# Shaping a nanobody against a Nitrospira zinc-binding protein

Our target is a chemoreceptor zinc-binding domain-containing protein from Nitrospira, possibly just one domain of it.

Here is its sequence: MSNIIEQIDKAIGAHGAWKVKLRQNIDGTLALVPAEVGVDNRCEFGKWLYSLAGTPAASDPYYKEILELHKAFHKVAATVVTKVQSGDKPGAEASIGLKGDYTAASSKLTAKMMEWKRTAPKAA

The site is mostly helical, with an adjoining loop. The target's helices offer hydrophobic side chains such as Ile12, Val20 and Met114, small residues such as Gly16, Ser107 and Ala111, and positive charges at Lys19, Arg23 and Arg118. The loop adds Gly97, Leu98 and Lys99.

We start from this nanobody: QLQLVESGGGLVQAGGSMRLSCAASGSISGYTMGWHRQAPGKQRELVAAIEGDIPDYDDSVKGRFTISRDNTKNTVYLQMNSLKVEDTAVYYCARADYYGYNFGYWGQGTQVTVSS

This is the structural model for those sequences.
Amino acid sequence: MSNIIEQIDKAIGAHGAWKVKLRQNIDGTLALVPAEVGVDNRCEFGKWLYSLAGTPAASDPYYKEILELHKAFHKVAATVVTKVQSGDKPGAEASIGLKGDYTAASSKLTAKMMEWKRTAPKAA
Amino acid sequence: QLQLVESGGGLVQAGGSMRLSCAASGSISGYTMGWHRQAPGKQRELVAAIEGDIPDYDDSVKGRFTISRDNTKNTVYLQMNSLKVEDTAVYYCARADYYGYNFGYWGQGTQVTVSS
Repeated sequence: MSNIIEQIDKAIGAHGAWKVKLRQNIDGTLALVPAEVGVDNRCEFGKWLYSLAGTPAASDPYYKEILELHKAFHKVAATVVTKVQSGDKPGAEASIGLKGDYTAASSKLTAKMMEWKRTAPKAA
Repeated sequence: QLQLVESGGGLVQAGGSMRLSCAASGSISGYTMGWHRQAPGKQRELVAAIEGDIPDYDDSVKGRFTISRDNTKNTVYLQMNSLKVEDTAVYYCARADYYGYNFGYWGQGTQVTVSS
């Protein structure tokens, strides 16, 4: 049986790690590759999401929305890395700042994950 | 239920300084903390956030405000320097439900009034 609550908890933790990685990339202490960052099916949460295809969970509107938000999150994260590679450090900083598009994408995804967690079935 | 209680607000002259405190009834370690403000007739806005030990600021307060945290005291601070009349607002402490900027726990707010 899929444990949606456990997988969401793991994913929320991993999202915190992404911001740290992006800040390290901006600061020059961690190398990242945009093509690797930008794919949504290699991280543990993405693998789990795609493993649900063809199950009843895949019909859940929360699943469908989270799948799209997760894709968008990875695309925006990759744009931060691309900006760093092109020398646009101020643009990368702005993206992960309070009003940046990374922050917006991350917040939308994690808010929806929390909504799904609250509505996920719990076994008695 | 996590409780957040702001203190330190009041009346201050333009150019002055003020420090706000936010005491949490439980652990804040590992969570993003933020300070929002709401001026009369305006929407509440995030002005400073701290994720881990990494702060970030709205452009309107950069260089003047400093957010910090003491996880051993479950307390968040906002040091406000070079205050302007436009900084007049109710200031709210908030904690995110998780990493990121989705604030789910809020204090009652503390009034900051900057007089010219």

Numbering runs sequentially along each chain and follows no antibody scheme. Nothing here is measured experimentally: structures and binding effects alike are computational predictions. Each candidate is built on, and compared with, the best design so far, which we call the parent sequence.

## 1. Y99D/Y101L

We begin in CDR3, the binder's third variable loop, with Y99D/Y101L, which is predicted to be deleterious. Two aromatic rings give way to an acid and a branched hydrocarbon. Neither the starting design nor this candidate can be placed reliably on the target, so contacts cannot tell us why. We keep the starting sequence.

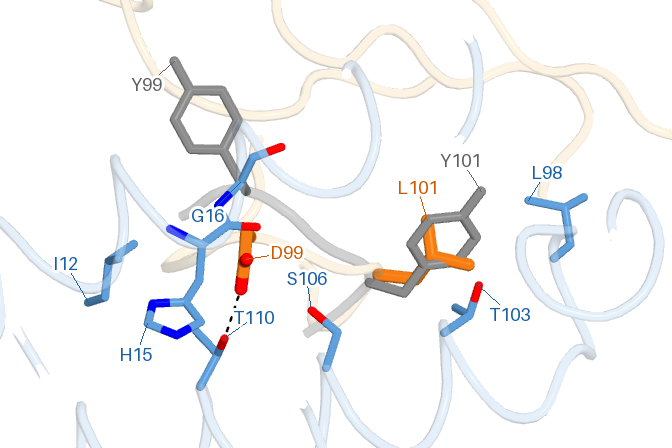
Binder substitutions Y99D/Y101L, with old side chains in gray, new ones in orange, and target residues including Ile12, Gly16, Leu98 and Thr103 in blue. Each close-up shows one of several predicted models, with close polar atoms joined by dashes; only those that persist from model to model count as bonds in the text.

## 2. Y57P/N102D

Y57P/N102D underperforms in silico. Proline constrains the CDR2 backbone, while aspartate turns a neutral CDR3 amide into a negative charge. The binding mode remains uncertain, and either substitution could be responsible.

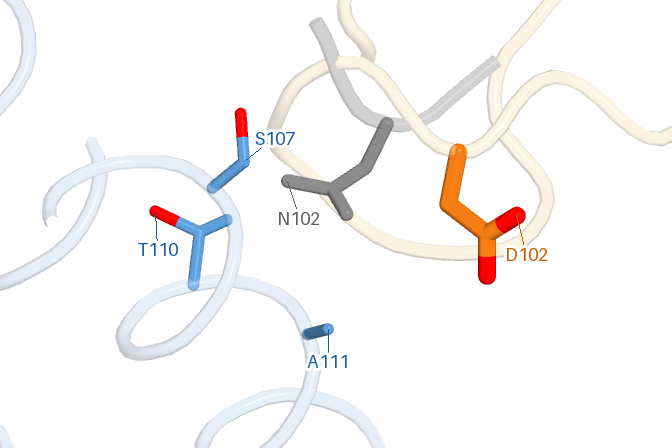
The binder's N102D beside target Ser107, Thr110 and Ala111.

## 3. D58G/N102S

Next comes D58G/N102S, predicted to be harmful. CDR2 loses an acid and gains flexibility, and the CDR3 amide shrinks to a hydroxyl. With no dependable model of the complex, we cannot trace the loss to an interaction.

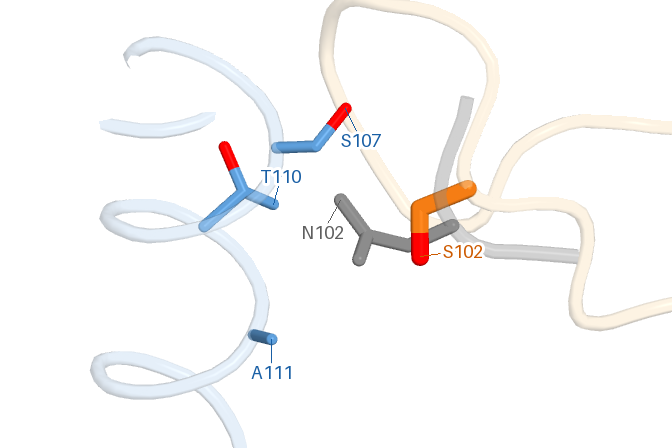
N102S on the binder, with Ser107, Thr110 and Ala111 of the target.

## 4. N102Q

On its own, N102Q is predicted to destabilize the complex. Glutamine keeps the amide but holds it one carbon farther out. That suggests reach matters at this CDR3 position, although the geometry is too uncertain to identify a partner.

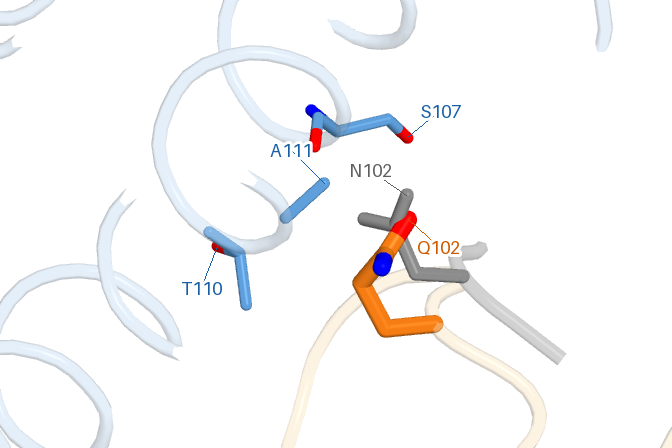
Binder substitution N102Q near target Ser107, Thr110 and Ala111.

## 5. N102W

At the same position, N102W is predicted to be deleterious. A small polar group becomes a broad aromatic ring system. The nanobody still has no settled placement, but this result and glutamine's together suggest that extra bulk is unwelcome here.

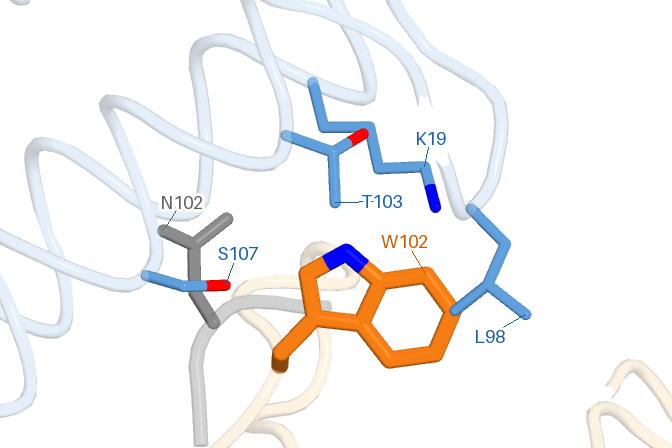
N102W, with the old binder overlaid on the new pose, among target Lys19, Leu98, Thr103 and Ser107.

## 6. D56L/Y101I

The pair D56L/Y101I underperforms the parent sequence in silico. Aliphatic side chains replace a CDR2 acid and a CDR3 tyrosine. Such groups generally pay off when buried against a matching surface, and we have no trustworthy structure to show whether they are.

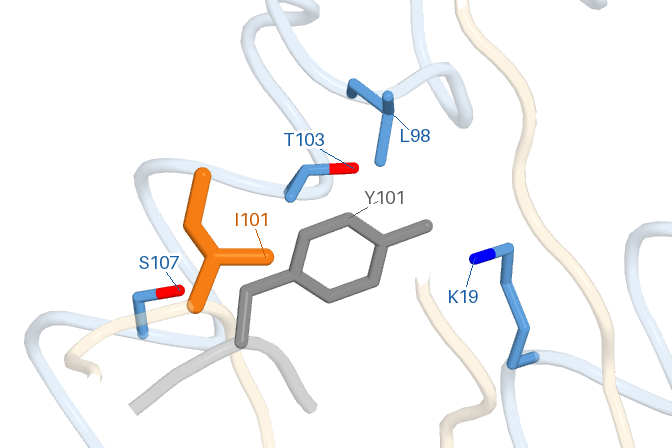
The binder's Y101I with target Lys19, Leu98, Thr103 and Ser107.

## 7. D56I/Y98N

D56I/Y98N is predicted to be harmful. It removes a charge from CDR2 and a ring from CDR3. The interface is unresolved before and after, and we cannot divide the cost between the two substitutions.

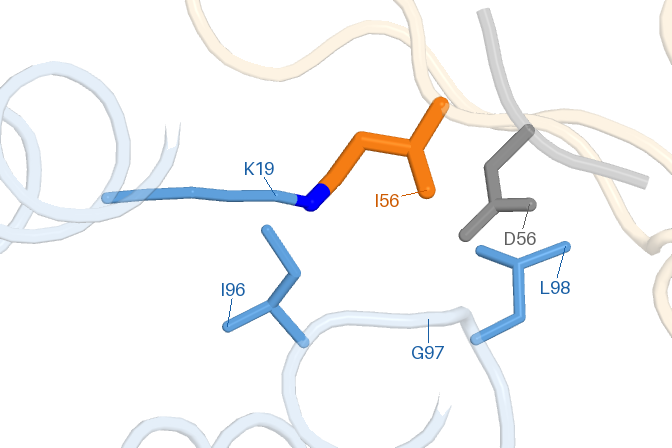
D56I on the binder, alongside target Lys19, Ile96, Gly97 and Leu98.

## 8. I54L/G100N

For I54L/G100N, the predicted effect is neutral. Leucine preserves size and hydrophobicity in CDR2, while asparagine adds a side chain in CDR3. The pair seems tolerated, but it yields no convincing orientation on the target and is not kept.

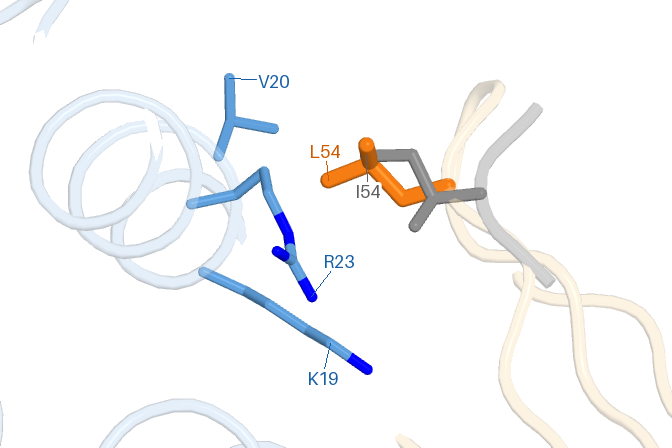
Binder substitution I54L next to target Lys19, Val20 and Arg23.

## 9. D56E/Y101F

D56E/Y101F is predicted to destabilize the complex. Both substitutions are conservative: the CDR2 acid grows by a carbon, and the CDR3 ring loses its hydroxyl. No reliable contacts explain the result, and the starting design remains our parent sequence.

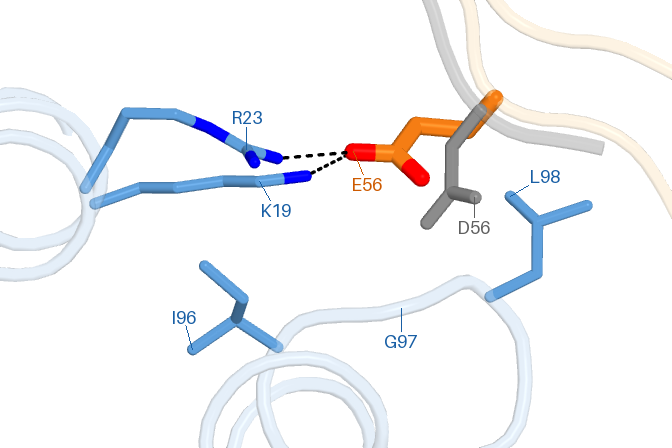
The binder's D56E with target residues including Lys19, Arg23, Gly97 and Leu98.

## 10. G52A/D97E

G52A/D97E is predicted to stabilize the complex greatly. The nanobody now takes a well-defined position on the target. In CDR3, binder Glu97 rests against target Met114 and forms a salt bridge with target Arg118. In CDR2, binder Ala52 just grazes target Val20.

Glutamate's extra carbon may let it lie along the methionine while its charge reaches the arginine. Alanine, being less flexible than glycine, may steady CDR2. They arrive together, so neither gets sole credit, and both enter the parent sequence.

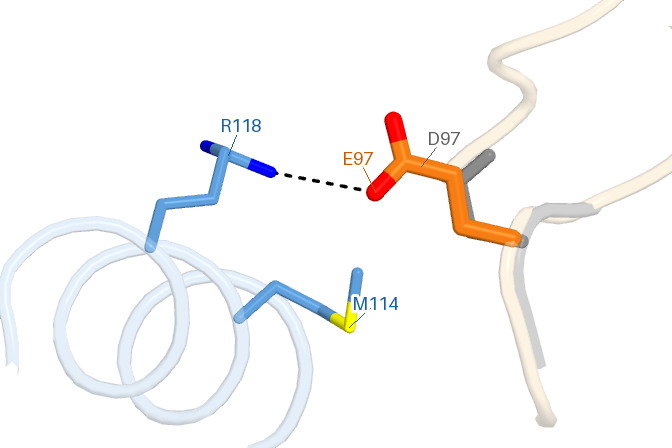
D97E on the binder, with target Met114 and Arg118.

## 11. T32P/G104A

T32P/G104A is predicted to be harmless, with no gain. Binder positions 32, in CDR1, and 104, in CDR3, make no persistent contact with the target before or after, which fits the flat result. The parent sequence stays as it is.

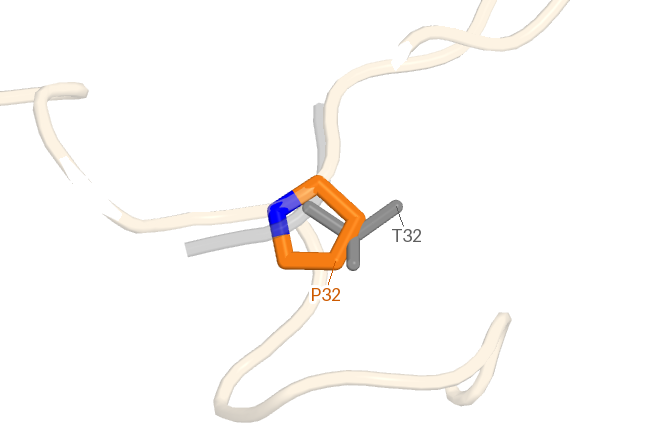
Binder substitution T32P, with no target residue near enough to draw.

## 12. E97K/G104A

E97K/G104A comes out neutral in the predictions. Binder Lys97 still lies against target Met114, but the salt bridge is gone and a positive charge now sits near target Arg118. Binder Ala104 has no lasting target contact.

How can a charge reversal leave things about level? Glutamate and lysine both have a hydrocarbon stem, so perhaps, in this background, covering the methionine matters more than pairing the charges. With nothing gained, we keep the binder's Glu97 and Gly104.

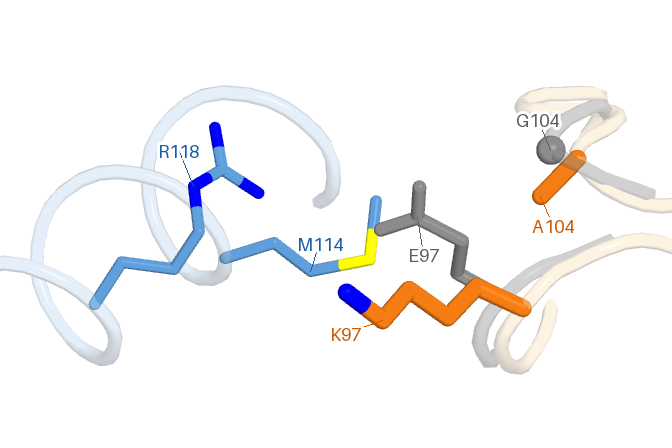
The binder's E97K/G104A, shown with target Met114 and Arg118.

## 13. Y98N/G104Q

In CDR3, Y98N/G104Q is predicted to be beneficial. Beforehand, binder Tyr98 hydrogen-bonds to target Asp9 and Lys117 and leans on target Ile12 and Met114. Asn98 retains only the Ile12 contact, and binder Gln104 finds no steady partner on the target. Elsewhere, binder Glu51 loses its packing against target Lys19, as does binder Tyr99 against target Gly13.

These contacts do not explain the gain. The loop may sit more comfortably without the ring, or glutamine may influence its shape. Y98N also appears in the unsuccessful seventh candidate, so we should not credit it alone. Both substitutions go forward.

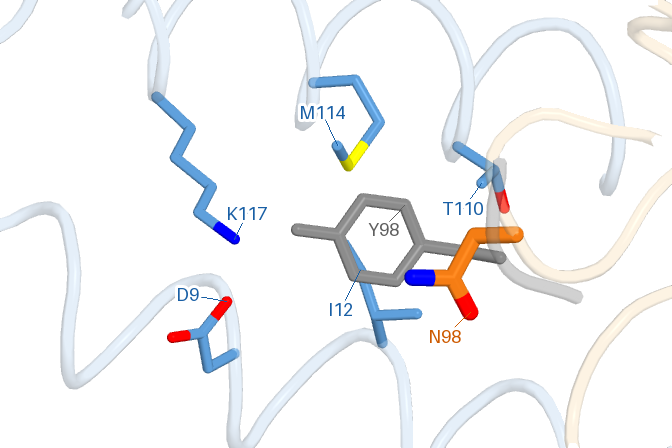
Y98N on the binder, among target Asp9, Ile12, Thr110, Met114 and Lys117.

## 14. D56I/Y57A

Back in CDR2, D56I/Y57A is predicted to be strongly deleterious. Binder Asp56 forms a salt bridge with target Lys19 while nestling against target Gly97 and Leu98. Isoleucine keeps those loop contacts but cannot pair with the lysine. Binder residue 57 only brushes target Leu98 in either form, and farther off, binder Asn102 stops packing against target Ser107.

The lost salt bridge is a plausible cause, though losing the tyrosine could also disturb the nanobody's own structure. The earlier candidates that replace binder Asp56 also fall behind, even with glutamate, but each carries another substitution too. We keep the parent sequence.

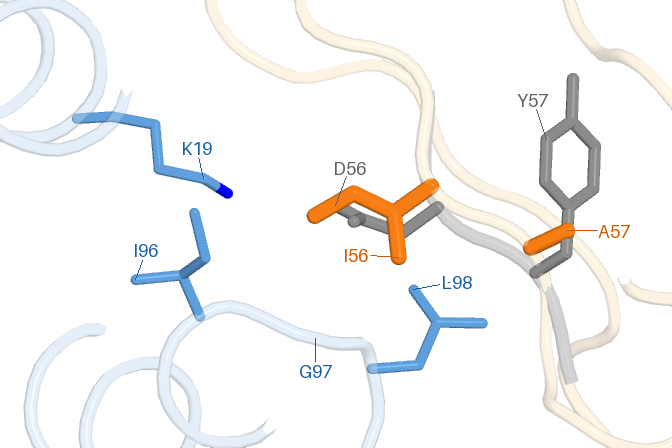
Binder substitutions D56I/Y57A beside target Lys19, Ile96, Gly97 and Leu98.

## 15. A49W

A49W underperforms by a wide margin in silico. Binder Ala49, at the base of CDR2, makes only glancing contact with target Leu98, and with tryptophan there the complex no longer has a well-defined arrangement. The likely reading is that there is no room for so large a ring. Alanine stays.

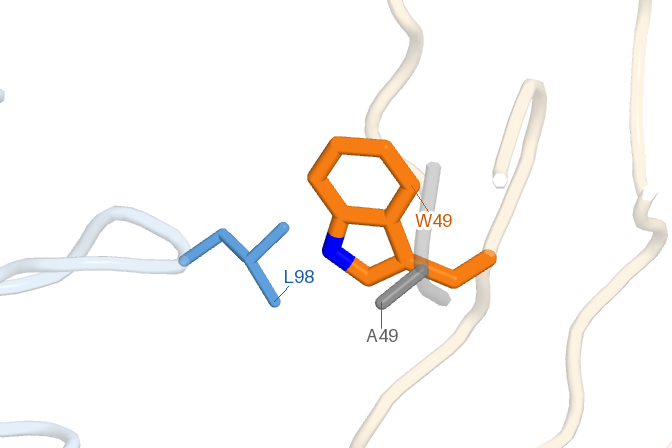
The binder's A49W with target Leu98.

## 16. P55A

P55A is predicted to be helpful. Neither proline nor alanine at this CDR2 position touches the target consistently, so direct contacts offer no explanation. Releasing proline's backbone constraint may help its binder neighbors, Ile54 and Asp56, settle around target Lys19. The mechanism is a guess, but the gain belongs to this substitution alone, and it joins the parent sequence.

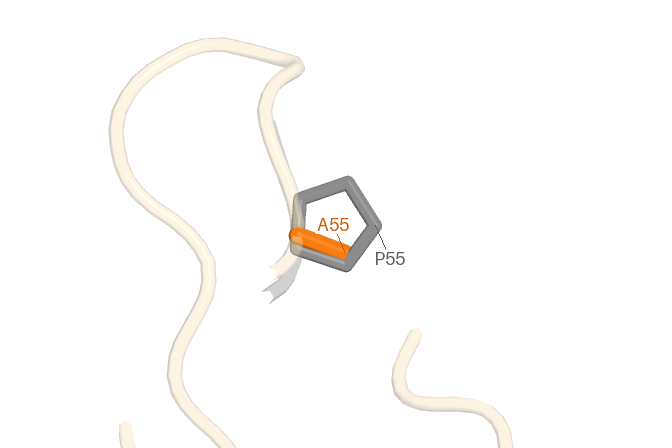
P55A on the binder, with no target residue within drawing range.

## 17. E97K/N98Y

E97K/N98Y is predicted to destabilize the complex severely. Binder residue 97 loses both its salt bridge to target Arg118 and its contact with target Met114, leaving lysine near a like charge. The restored binder Tyr98 meets target Ile12 and Met114 and hydrogen-bonds to target Lys117.

Recall that the twelfth candidate has the same Lys97 and Tyr98 and is predicted to be neutral. There the lysine still touches the methionine, and binder positions 55 and 104 differ. The cost therefore seems to depend on context, and repulsion alone cannot account for it. We retain the binder's Glu97 and Asn98.

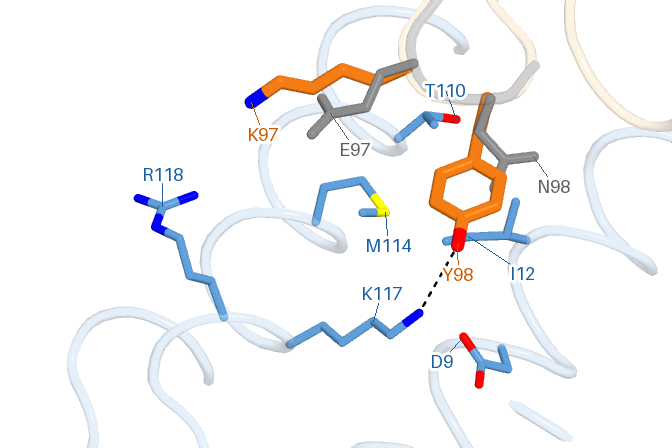
Binder substitutions E97K/N98Y with target residues including Ile12, Met114, Lys117 and Arg118.

## 18. N102I

N102I, in CDR3, is predicted to be very harmful. Binder Asn102 hydrogen-bonds to the backbone of target Ser107 and sits against target Ala111. Isoleucine touches Ser107 but gives up both of those interactions, and a new hydrogen bond from binder Tyr101 to target Lys19 does not make up the difference.

Glutamine and tryptophan also underperform here, as do the pairs containing aspartate or serine, though all on the starting background. Together they suggest that this spot suits a neutral amide of just asparagine's length, and asparagine stays.

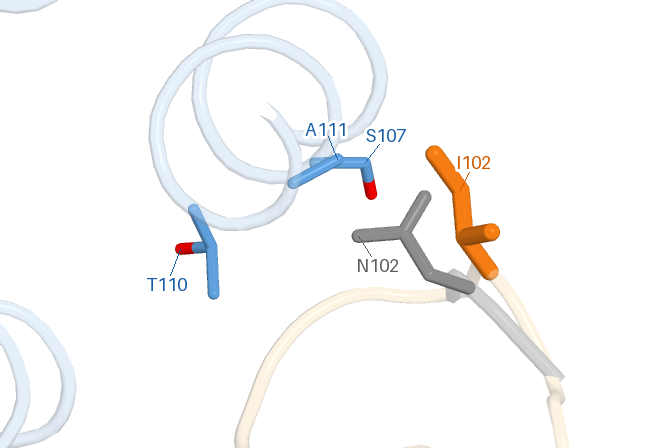
The binder's N102I next to target Ser107, Thr110 and Ala111.

## The resulting design

The best design overall is the sixteenth candidate, carrying G52A/P55A/D97E/Y98N/G104Q. It far outperforms the start in silico, and its interface is modelled with confidence, though whether it really binds is unknown.

Its sequence is: QLQLVESGGGLVQAGGSMRLSCAASGSISGYTMGWHRQAPGKQRELVAAIEADIADYDDSVKGRFTISRDNTKNTVYLQMNSLKVEDTAVYYCARAENYGYNFQYWGQGTQVTVSS

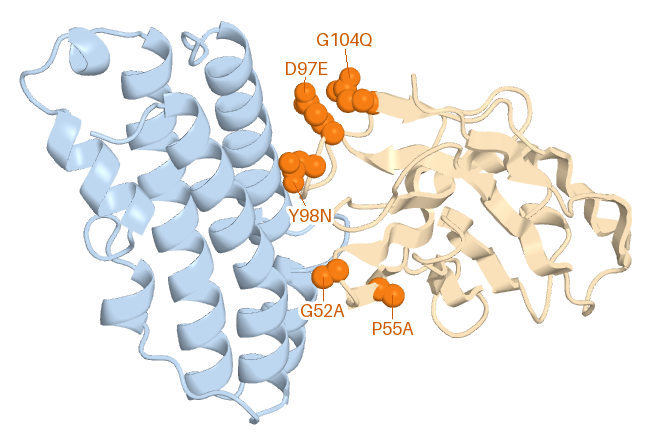
The whole final complex, with the target in pale blue, the binder in pale orange, and side chains that differ from the start as orange spheres.

## What this target wants from a binder

The predictions favor acids facing the target's positive charges, with hydrophobic packing alongside. In CDR2, binder Glu51 and Asp56 pair with target Lys19, and binder Asp58 with target Lys99. Binder Ile54 lies across target Lys19, Val20 and Arg23, while the framework's Leu46 meets target Leu98.

In CDR3, they favor glutamate at 97, long enough to cover target Met114 and reach Arg118, and asparagine at 102 for the backbone of target Ser107. Binder Asn98, favored together with Gln104, touches target Ile12. Aromatic rings complete the modelled surface: binder Tyr99 covers target Ile12 and Gly16, and binder Tyr101 rests on target Leu98 and Thr103, with a backbone hydrogen bond to Ser107. In supporting roles, the predictions favor alanine at binder positions 49 and 55, and at 52 in company with Glu97.

They argue against bulk at binder position 49, replacing the short amide at 102 and, less cleanly, giving up the binder's Asp56 or its tyrosines at 99 and 101. A positive charge at binder position 97 is risky, tolerated in one background and part of a large predicted loss in another.